Nanobody variants against a bacterial Hpt domain

The starting design was a nanobody (VHH) lying across the helices of an Hpt domain-containing protein from Alphaproteobacteria. Every structure and outcome here was computed, and no binding was measured.

Target sequence: MIHWQRVTELRGEVGAENFDDVVELFIEEVQEVLARLHDSPALGTLEQDLHFLKGGALSLGFNGFGDLCQAGERQSAAGQAAAVDIDAIIRAFETSRDAFQAGLADRL

Starting nanobody: EVQLVESGGGLVQPGRSLTLSCAASGFESGFFMMGWYRQAPGKQRELVAAIARSTTKYADSVKGRFTISRDNAKNSIYLQMNSLRPEDTALYYCAALDGDTTPFYWGQGTQVTVSS

The two are predicted to dock like this:
Amino acid sequence: MIHWQRVTELRGEVGAENFDDVVELFIEEVQEVLARLHDSPALGTLEQDLHFLKGGALSLGFNGFGDLCQAGERQSAAGQAAAVDIDAIIRAFETSRDAFQAGLADRL
Amino acid sequence: EVQLVESGGGLVQPGRSLTLSCAASGFESGFFMMGWYRQAPGKQRELVAAIARSTTKYADSVKGRFTISRDNAKNSIYLQMNSLRPEDTALYYCAALDGDTTPFYWGQGTQVTVSS
Repeated sequence: MIHWQRVTELRGEVGAENFDDVVELFIEEVQEVLARLHDSPALGTLEQDLHFLKGGALSLGFNGFGDLCQAGERQSAAGQAAAVDIDAIIRAFETSRDAFQAGLADRL
Repeated sequence: EVQLVESGGGLVQPGRSLTLSCAASGFESGFFMMGWYRQAPGKQRELVAAIARSTTKYADSVKGRFTISRDNAKNSIYLQMNSLRPEDTALYYCAALDGDTTPFYWGQGTQVTVSS
């Protein structure tokens, strides 16, 4: 789920002419972090990684993905890092990214 | 209160170098991304360089000449500007995107003037 009001606010904050660059950086950064979590999971840093992803996600209106990151962050903080479903978080990002990119022309 | 304080601007000759610094204070945790914007007189503000934890992005006009870096221990970012040209003359702003739903934070800017 994408919070399109927040996306519009962000576009105004960064400037319409800079928006694509900011979005591209966000997507690249999230993909780098998720790839590392998938390939080389480090349970000791998972809480911090999910906190970081949550912050970026909510800032760009990726609320569905952000909520899953928050849930995983809370699991990790409670000593349940091994129970976090990383694959579900990755799928949520990919779904959200695709919905975001498909909706940009209609919403902006 | 979150504050972004830029420094390092000045007057330099074409072909020379400058390093800009931005120190962040008054926040609960680190920012998702930080960056440098610039605005020349009569022009729109443009993104120059941005940095997240593992990725960077540069405007095409500065690729190969400018380098953004981050010191997480000091919550600071830097912009190394090499091979400066007169068209780099602008007010350079530090900006940060918080990991919350708050807006971008902006500094007050530091002037860079490249002139013979």

Residues are numbered sequentially along each chain, without an antibody scheme. In the binder's CDR1 loop, Phe32 and Met33 lay against target Phe26 and its neighbours. CDR2 gathered around target Glu29, with binder Arg53 and Lys57 forming salt bridges to target Asp49 and Glu24, respectively. CDR3 reached target Val14 and Ser59, while the framework met target Asn18. Each trial was built on the best design so far and ranked against it.

The first trial, Phe32Gly, removed a CDR1 ring that rested on target Phe26, Glu29, Phe52 and Gly56. The variant was a poorer predicted binder. Glycine made no lasting contact, and although binder Phe31 now met target Phe52, that apparently could not replace the lost packing.

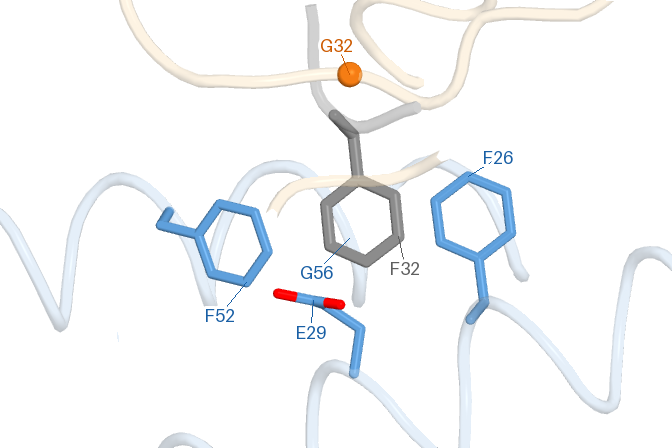
Phe32Gly, with the old side chain in gray, the new residue in orange, and target Phe26, Glu29, Phe52 and Gly56 in blue. The close-ups each come from a single predicted structure, whose polar contacts are dashed; the text follows the consensus of the predictions, so the two can differ.

Thr56Ser trimmed a methyl group from a CDR2 residue that only grazed target Leu25. It was predicted to be tolerated, with no real gain, and was not kept. Serine grazed the same leucine, suggesting that the methyl contributed little.

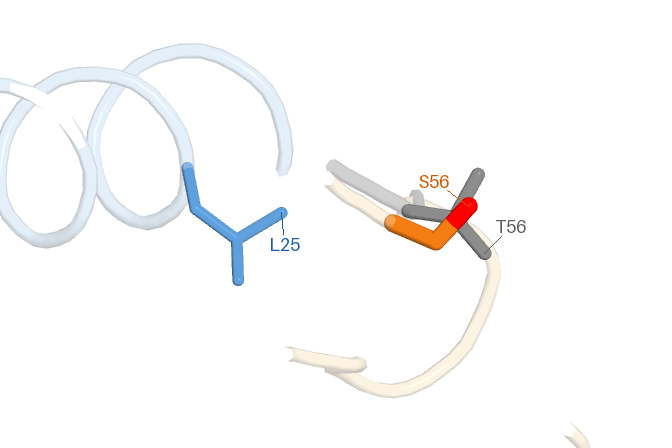
Thr56Ser beside target Leu25.

Phe32Thr put a small, polar side chain in place of the ring lying against target Phe26 and Phe52. The modelled interaction got weaker. Threonine held no stable contact, probably because it was too short to reach across this largely nonpolar patch.

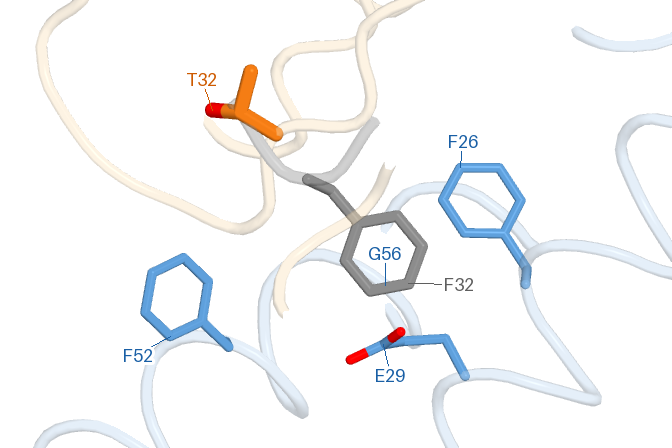
Phe32Thr with target Phe26, Glu29, Phe52 and Gly56.

Ile51Glu and Ala52His came together in CDR2, where the isoleucine had brushed target Leu25 and the alanine had sat against target Glu29. This design ranked far worse. It could not be placed on the target with confidence, so there were no contacts to interpret. The added charge or the added bulk might have been responsible.

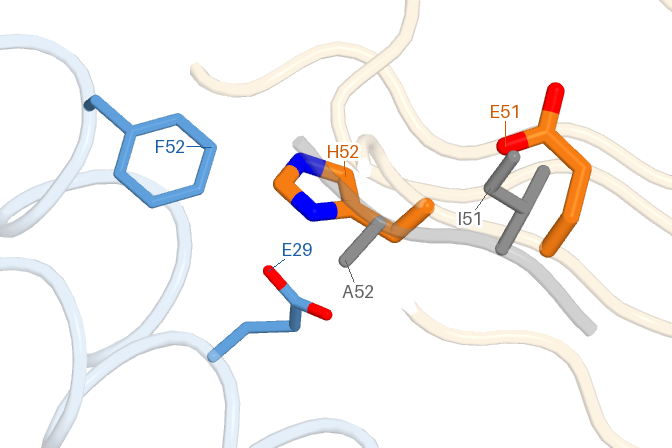
Ala52His and Ile51Glu with target Glu29 and Phe52.

Ser54Gly removed a CDR2 side chain that hydrogen-bonded to target Glu29, as its backbone also did. The mutation was expected to reduce affinity. Only the backbone bond survived, and binder Arg53 lost its own backbone bond to Glu29. Glycine's flexibility may have loosened the turn around this carboxylate.

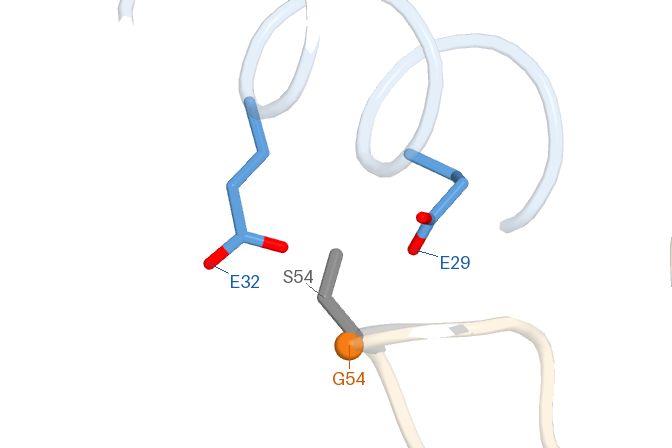
Ser54Gly near target Glu29 and Glu32.

In CDR3, Thr102Gln lengthened a residue that had only skimmed target Arg6. The result was a better predicted binder and became the best design so far. Glutamine made just a glancing contact with target Ser59, so the contacts at this stage did not explain the gain.

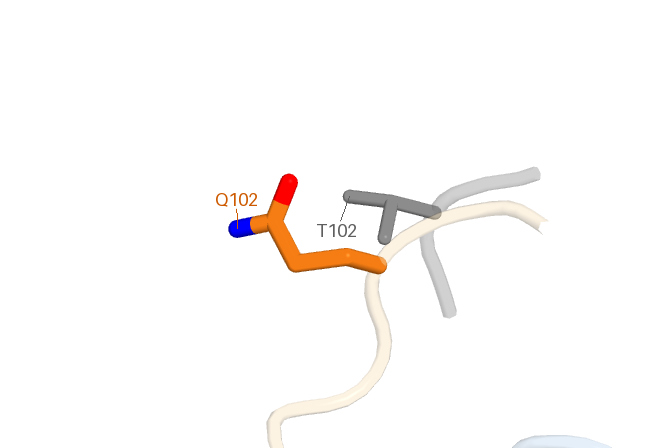
Thr102Gln, with no target residue near enough to be drawn.

Asp98Ser took a negative charge out of CDR3, at a position then in marginal contact with target Ser59. It was predicted to be damaging. Serine gained a backbone hydrogen bond to Ser59, but binder Arg45 and Leu47 lost theirs to target Asn18. The local gain may have been outweighed by a shift in how the framework sat.

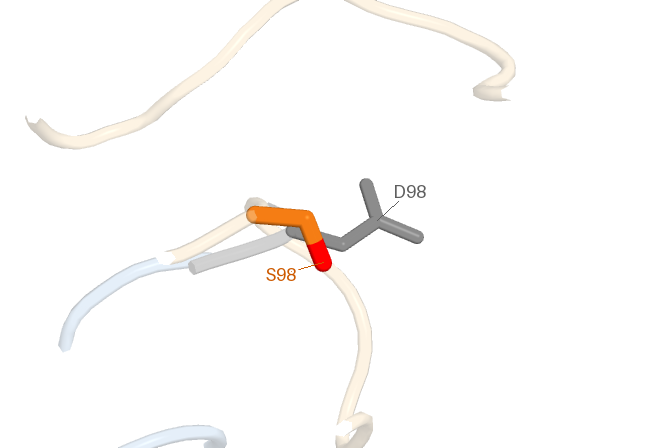
Asp98Ser, with no target residue within drawing range.

The next trial paired Phe32Asn, at the ring covering target Phe26 and Phe52, with Thr56Trp, at the fringe of target Leu25. It ranked worse. Asparagine had no persistent contact, and tryptophan still hardly reached Leu25. Binder Phe31 took over part of the vacated patch. The earlier single mutations made the loss of Phe32 the likelier cause, though the tryptophan was never tested alone.

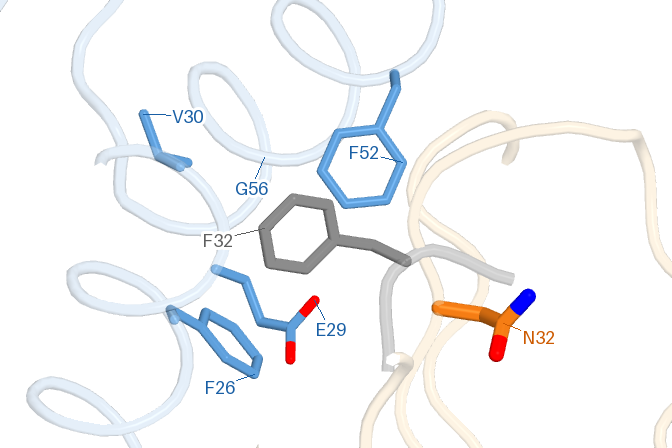
Phe32Asn with target Phe26, Glu29, Val30, Phe52 and Gly56.

Pro103Asp replaced a CDR3 proline that had no regular contact with the target. The modelled interaction got far stronger, and the mutation was carried forward alongside Thr102Gln. Aspartate had no regular contact either. However, binder Tyr37 moved from target Asn18 to lie against target Val14 and hydrogen-bond to its backbone, while binder Lys57 gained target Leu25. The effect was probably indirect: proline restricts the backbone, and replacing it may have let the nanobody settle differently.

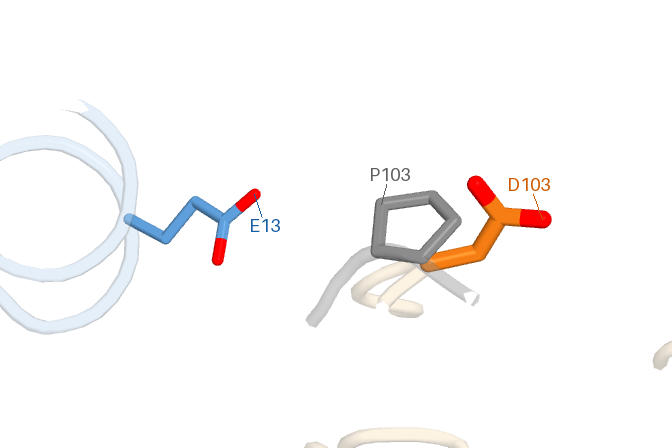
Pro103Asp with target Glu13.

Ala52Val and Gln102Ser were then combined. The alanine touched target Glu29, and the glutamine by now lay along target Arg6, Leu58 and Ser59. The pair was expected to reduce affinity. Valine added contacts with target Leu25, Phe26 and Phe52, but serine kept only Arg6, and binder Arg53 traded its salt bridge with target Asp49 for one with Glu29. Either crowding in CDR2 or shorter reach in CDR3 could account for the result.

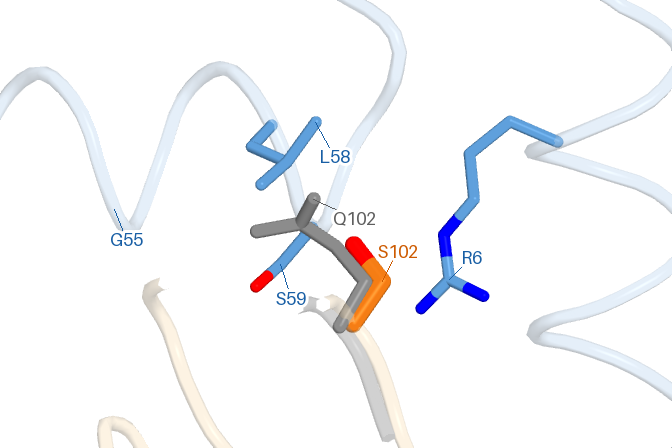
Gln102Ser with target Arg6, Gly55, Leu58 and Ser59.

Gln102Tyr placed an aromatic ring where glutamine met target Arg6, Leu58 and Ser59. This was a far poorer predicted binder. Tyrosine lay against target Gly55, Leu58 and Ser59 and made a backbone hydrogen bond to Arg6, yet binder Tyr37 left target Val14 and returned to Asn18. The ring may have disturbed the overall fit, although the contacts alone did not explain so large a drop.

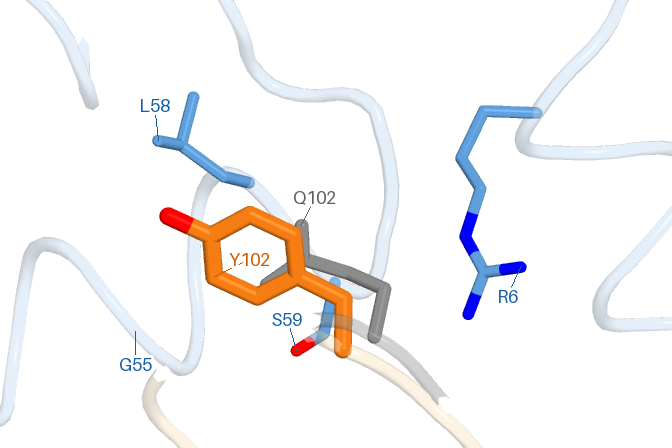
Gln102Tyr among target Arg6, Gly55, Leu58 and Ser59.

Back in CDR2, Thr55Phe replaced a residue that touched target Leu25, Glu28 and Glu29 and hydrogen-bonded to the last. The ranking hardly moved, and threonine was retained. Phenylalanine lost the side-chain bond but kept the backbone one, resting on target Glu28, Glu29 and Glu32. The hydroxyl therefore seemed dispensable.

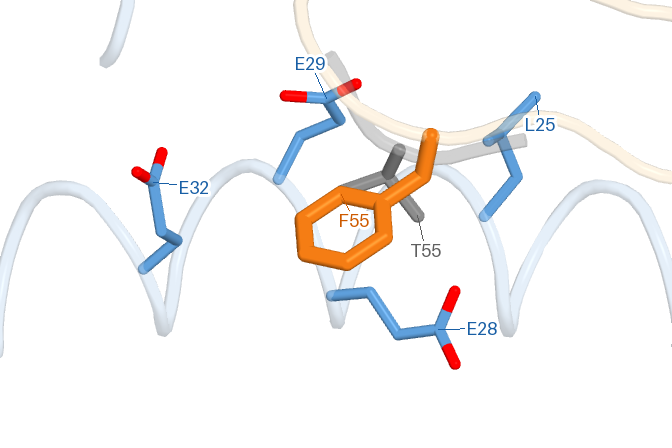
Thr55Phe with target Leu25, Glu28, Glu29 and Glu32.

Ile51Glu was next combined with Asp100Tyr in CDR3. The isoleucine lightly touched target Leu25, and the aspartate hydrogen-bonded to target His51. Together they were predicted to be damaging. Glutamate still brushed Leu25, while tyrosine only grazed His51. The lost hydrogen bond was one plausible cause, and a charge at position 51, which usually faces into the nanobody fold, was another.

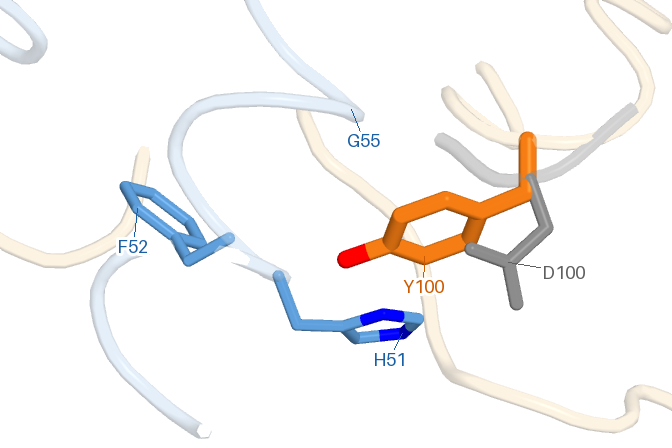
Asp100Tyr near target His51, Phe52 and Gly55.

Arg53Leu removed a CDR2 charge that paired with target Asp49 but also sat near the positive target Arg36, on a side chain leaning against target Phe52. The modelled interaction stayed about the same, and the mutation was not adopted. Leucine packed against target Glu29 and Phe52, with a backbone bond to Glu29. These contacts and relief from repulsion may have offset the missing salt bridge.

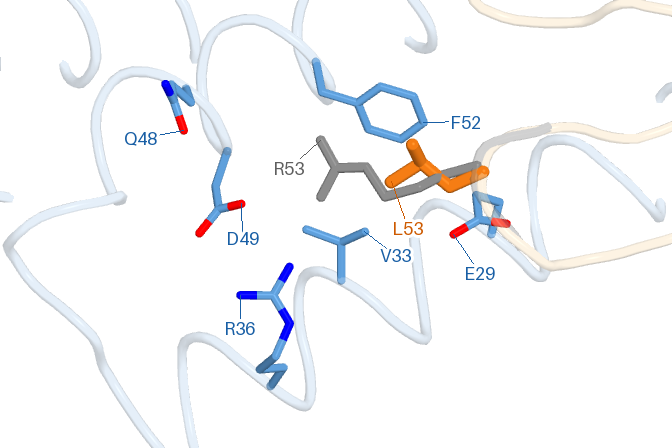
Arg53Leu with target Glu29, Val33, Arg36, Gln48, Asp49 and Phe52.

Thr55Ser shrank the threonine lying on target Leu25, Glu28 and Glu29. It was predicted to be tolerated, leaving the best design so far unchanged. Serine preserved the hydrogen bonding to Glu29 and extended it to target Glu32, perhaps balancing its reduced packing.

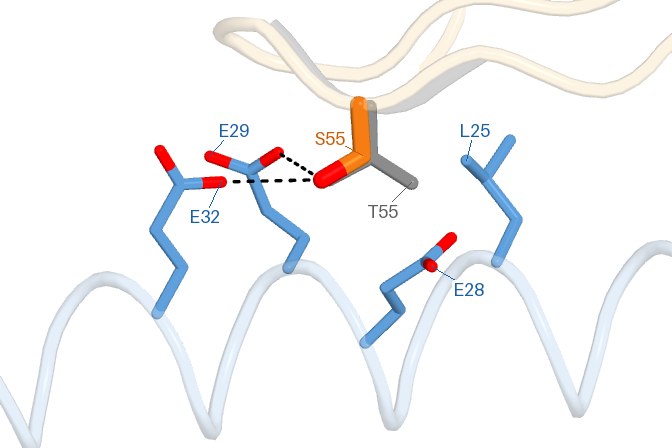
Thr55Ser beside target Leu25, Glu28, Glu29 and Glu32.

Ser54His and Gly99Val altered CDR2 and CDR3 at once. The serine hydrogen-bonded to target Glu29 and Glu32, while the glycine scarcely met target Gly55 and Ser59. The pair was expected to enhance affinity, and both were kept. Histidine retained the backbone bond to Glu29 and lay against target Glu29, Glu32 and Arg36, and valine reached target Phe52. Binder Phe32 also gained target Val30, while binder Tyr37 moved back from target Val14 to Asn18. Broader packing probably helped, but neither mutation could be credited alone.

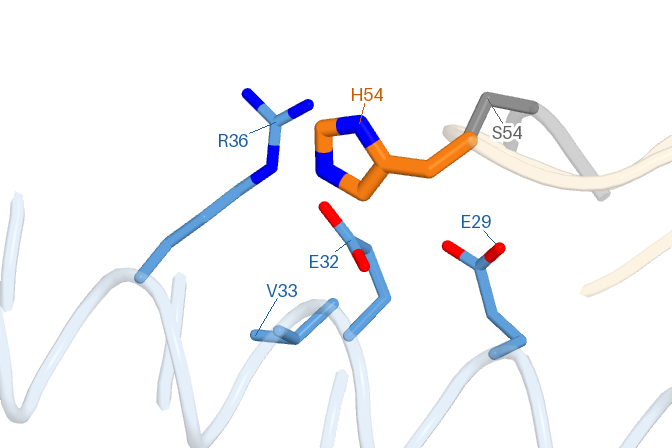
Ser54His with target Glu29, Glu32, Val33 and Arg36.

Phe32Asn and Gln102Ser were applied to that design. The ring covered target Phe26, Glu29, Val30, Phe52 and Gly56, and the glutamine engaged target Arg6, Leu58 and Ser59. The modelled interaction got far weaker. Asparagine found no stable partner, and serine merely skimmed target Arg6, Glu13, Leu58 and Ser59. Losing packing in both loops probably explained the size of the fall.

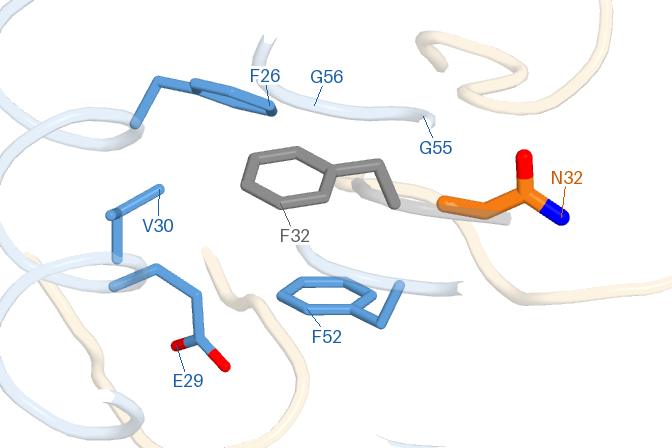
Phe32Asn amid target Phe26, Glu29, Val30, Phe52, Gly55 and Gly56.

The best design overall carried Ser54His, Gly99Val, Thr102Gln and Pro103Asp. It ranked far better than the start, and its interface was predicted with confidence.

Final nanobody: EVQLVESGGGLVQPGRSLTLSCAASGFESGFFMMGWYRQAPGKQRELVAAIARHTTKYADSVKGRFTISRDNAKNSIYLQMNSLRPEDTALYYCAALDVDTQDFYWGQGTQVTVSS

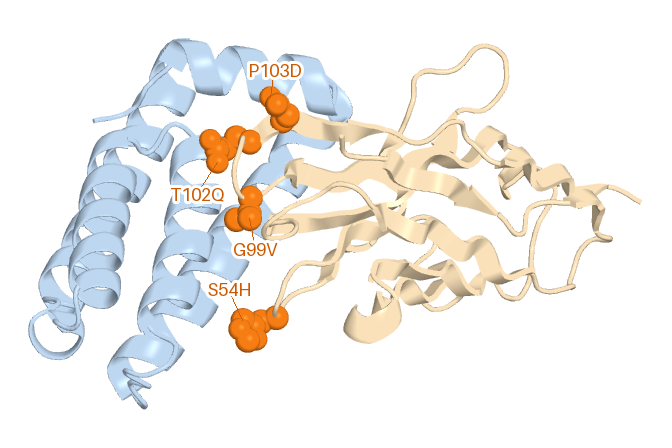
The final complex, with the target in pale blue, the binder in pale orange and the side chains that differ from the start as orange spheres.

Against this target, the predictions favor a large nonpolar side chain at binder position 32, covering the patch around target Phe26 and Phe52. Every variant with a small or polar residue in place of that phenylalanine ranked worse. Binder Met33, Leu97 and Val99 added packing on the same patch in the best design.

They also favor a CDR2 backbone that hydrogen-bonds to target Glu29. Binder positions 53, 55 and 56 each accepted some change, whereas glycine at 54 is best avoided, and His54 was favored in combination with Val99. Keeping binder Ile51, a small Ala52 and the bond from Asp100 to target His51 is prudent, although that evidence came only from paired mutations.

In CDR3, the predictions prefer aspartate to serine at 98, aspartate to proline at 103, and glutamine at 102, whose long, flexible side chain suits the surface by target Leu58 and Ser59. Threonine and tyrosine ranked below it, as did both designs with serine there. Extra contacts at a mutated residue did not reliably improve predicted binding, so each mutation should be judged by how the whole nanobody sits.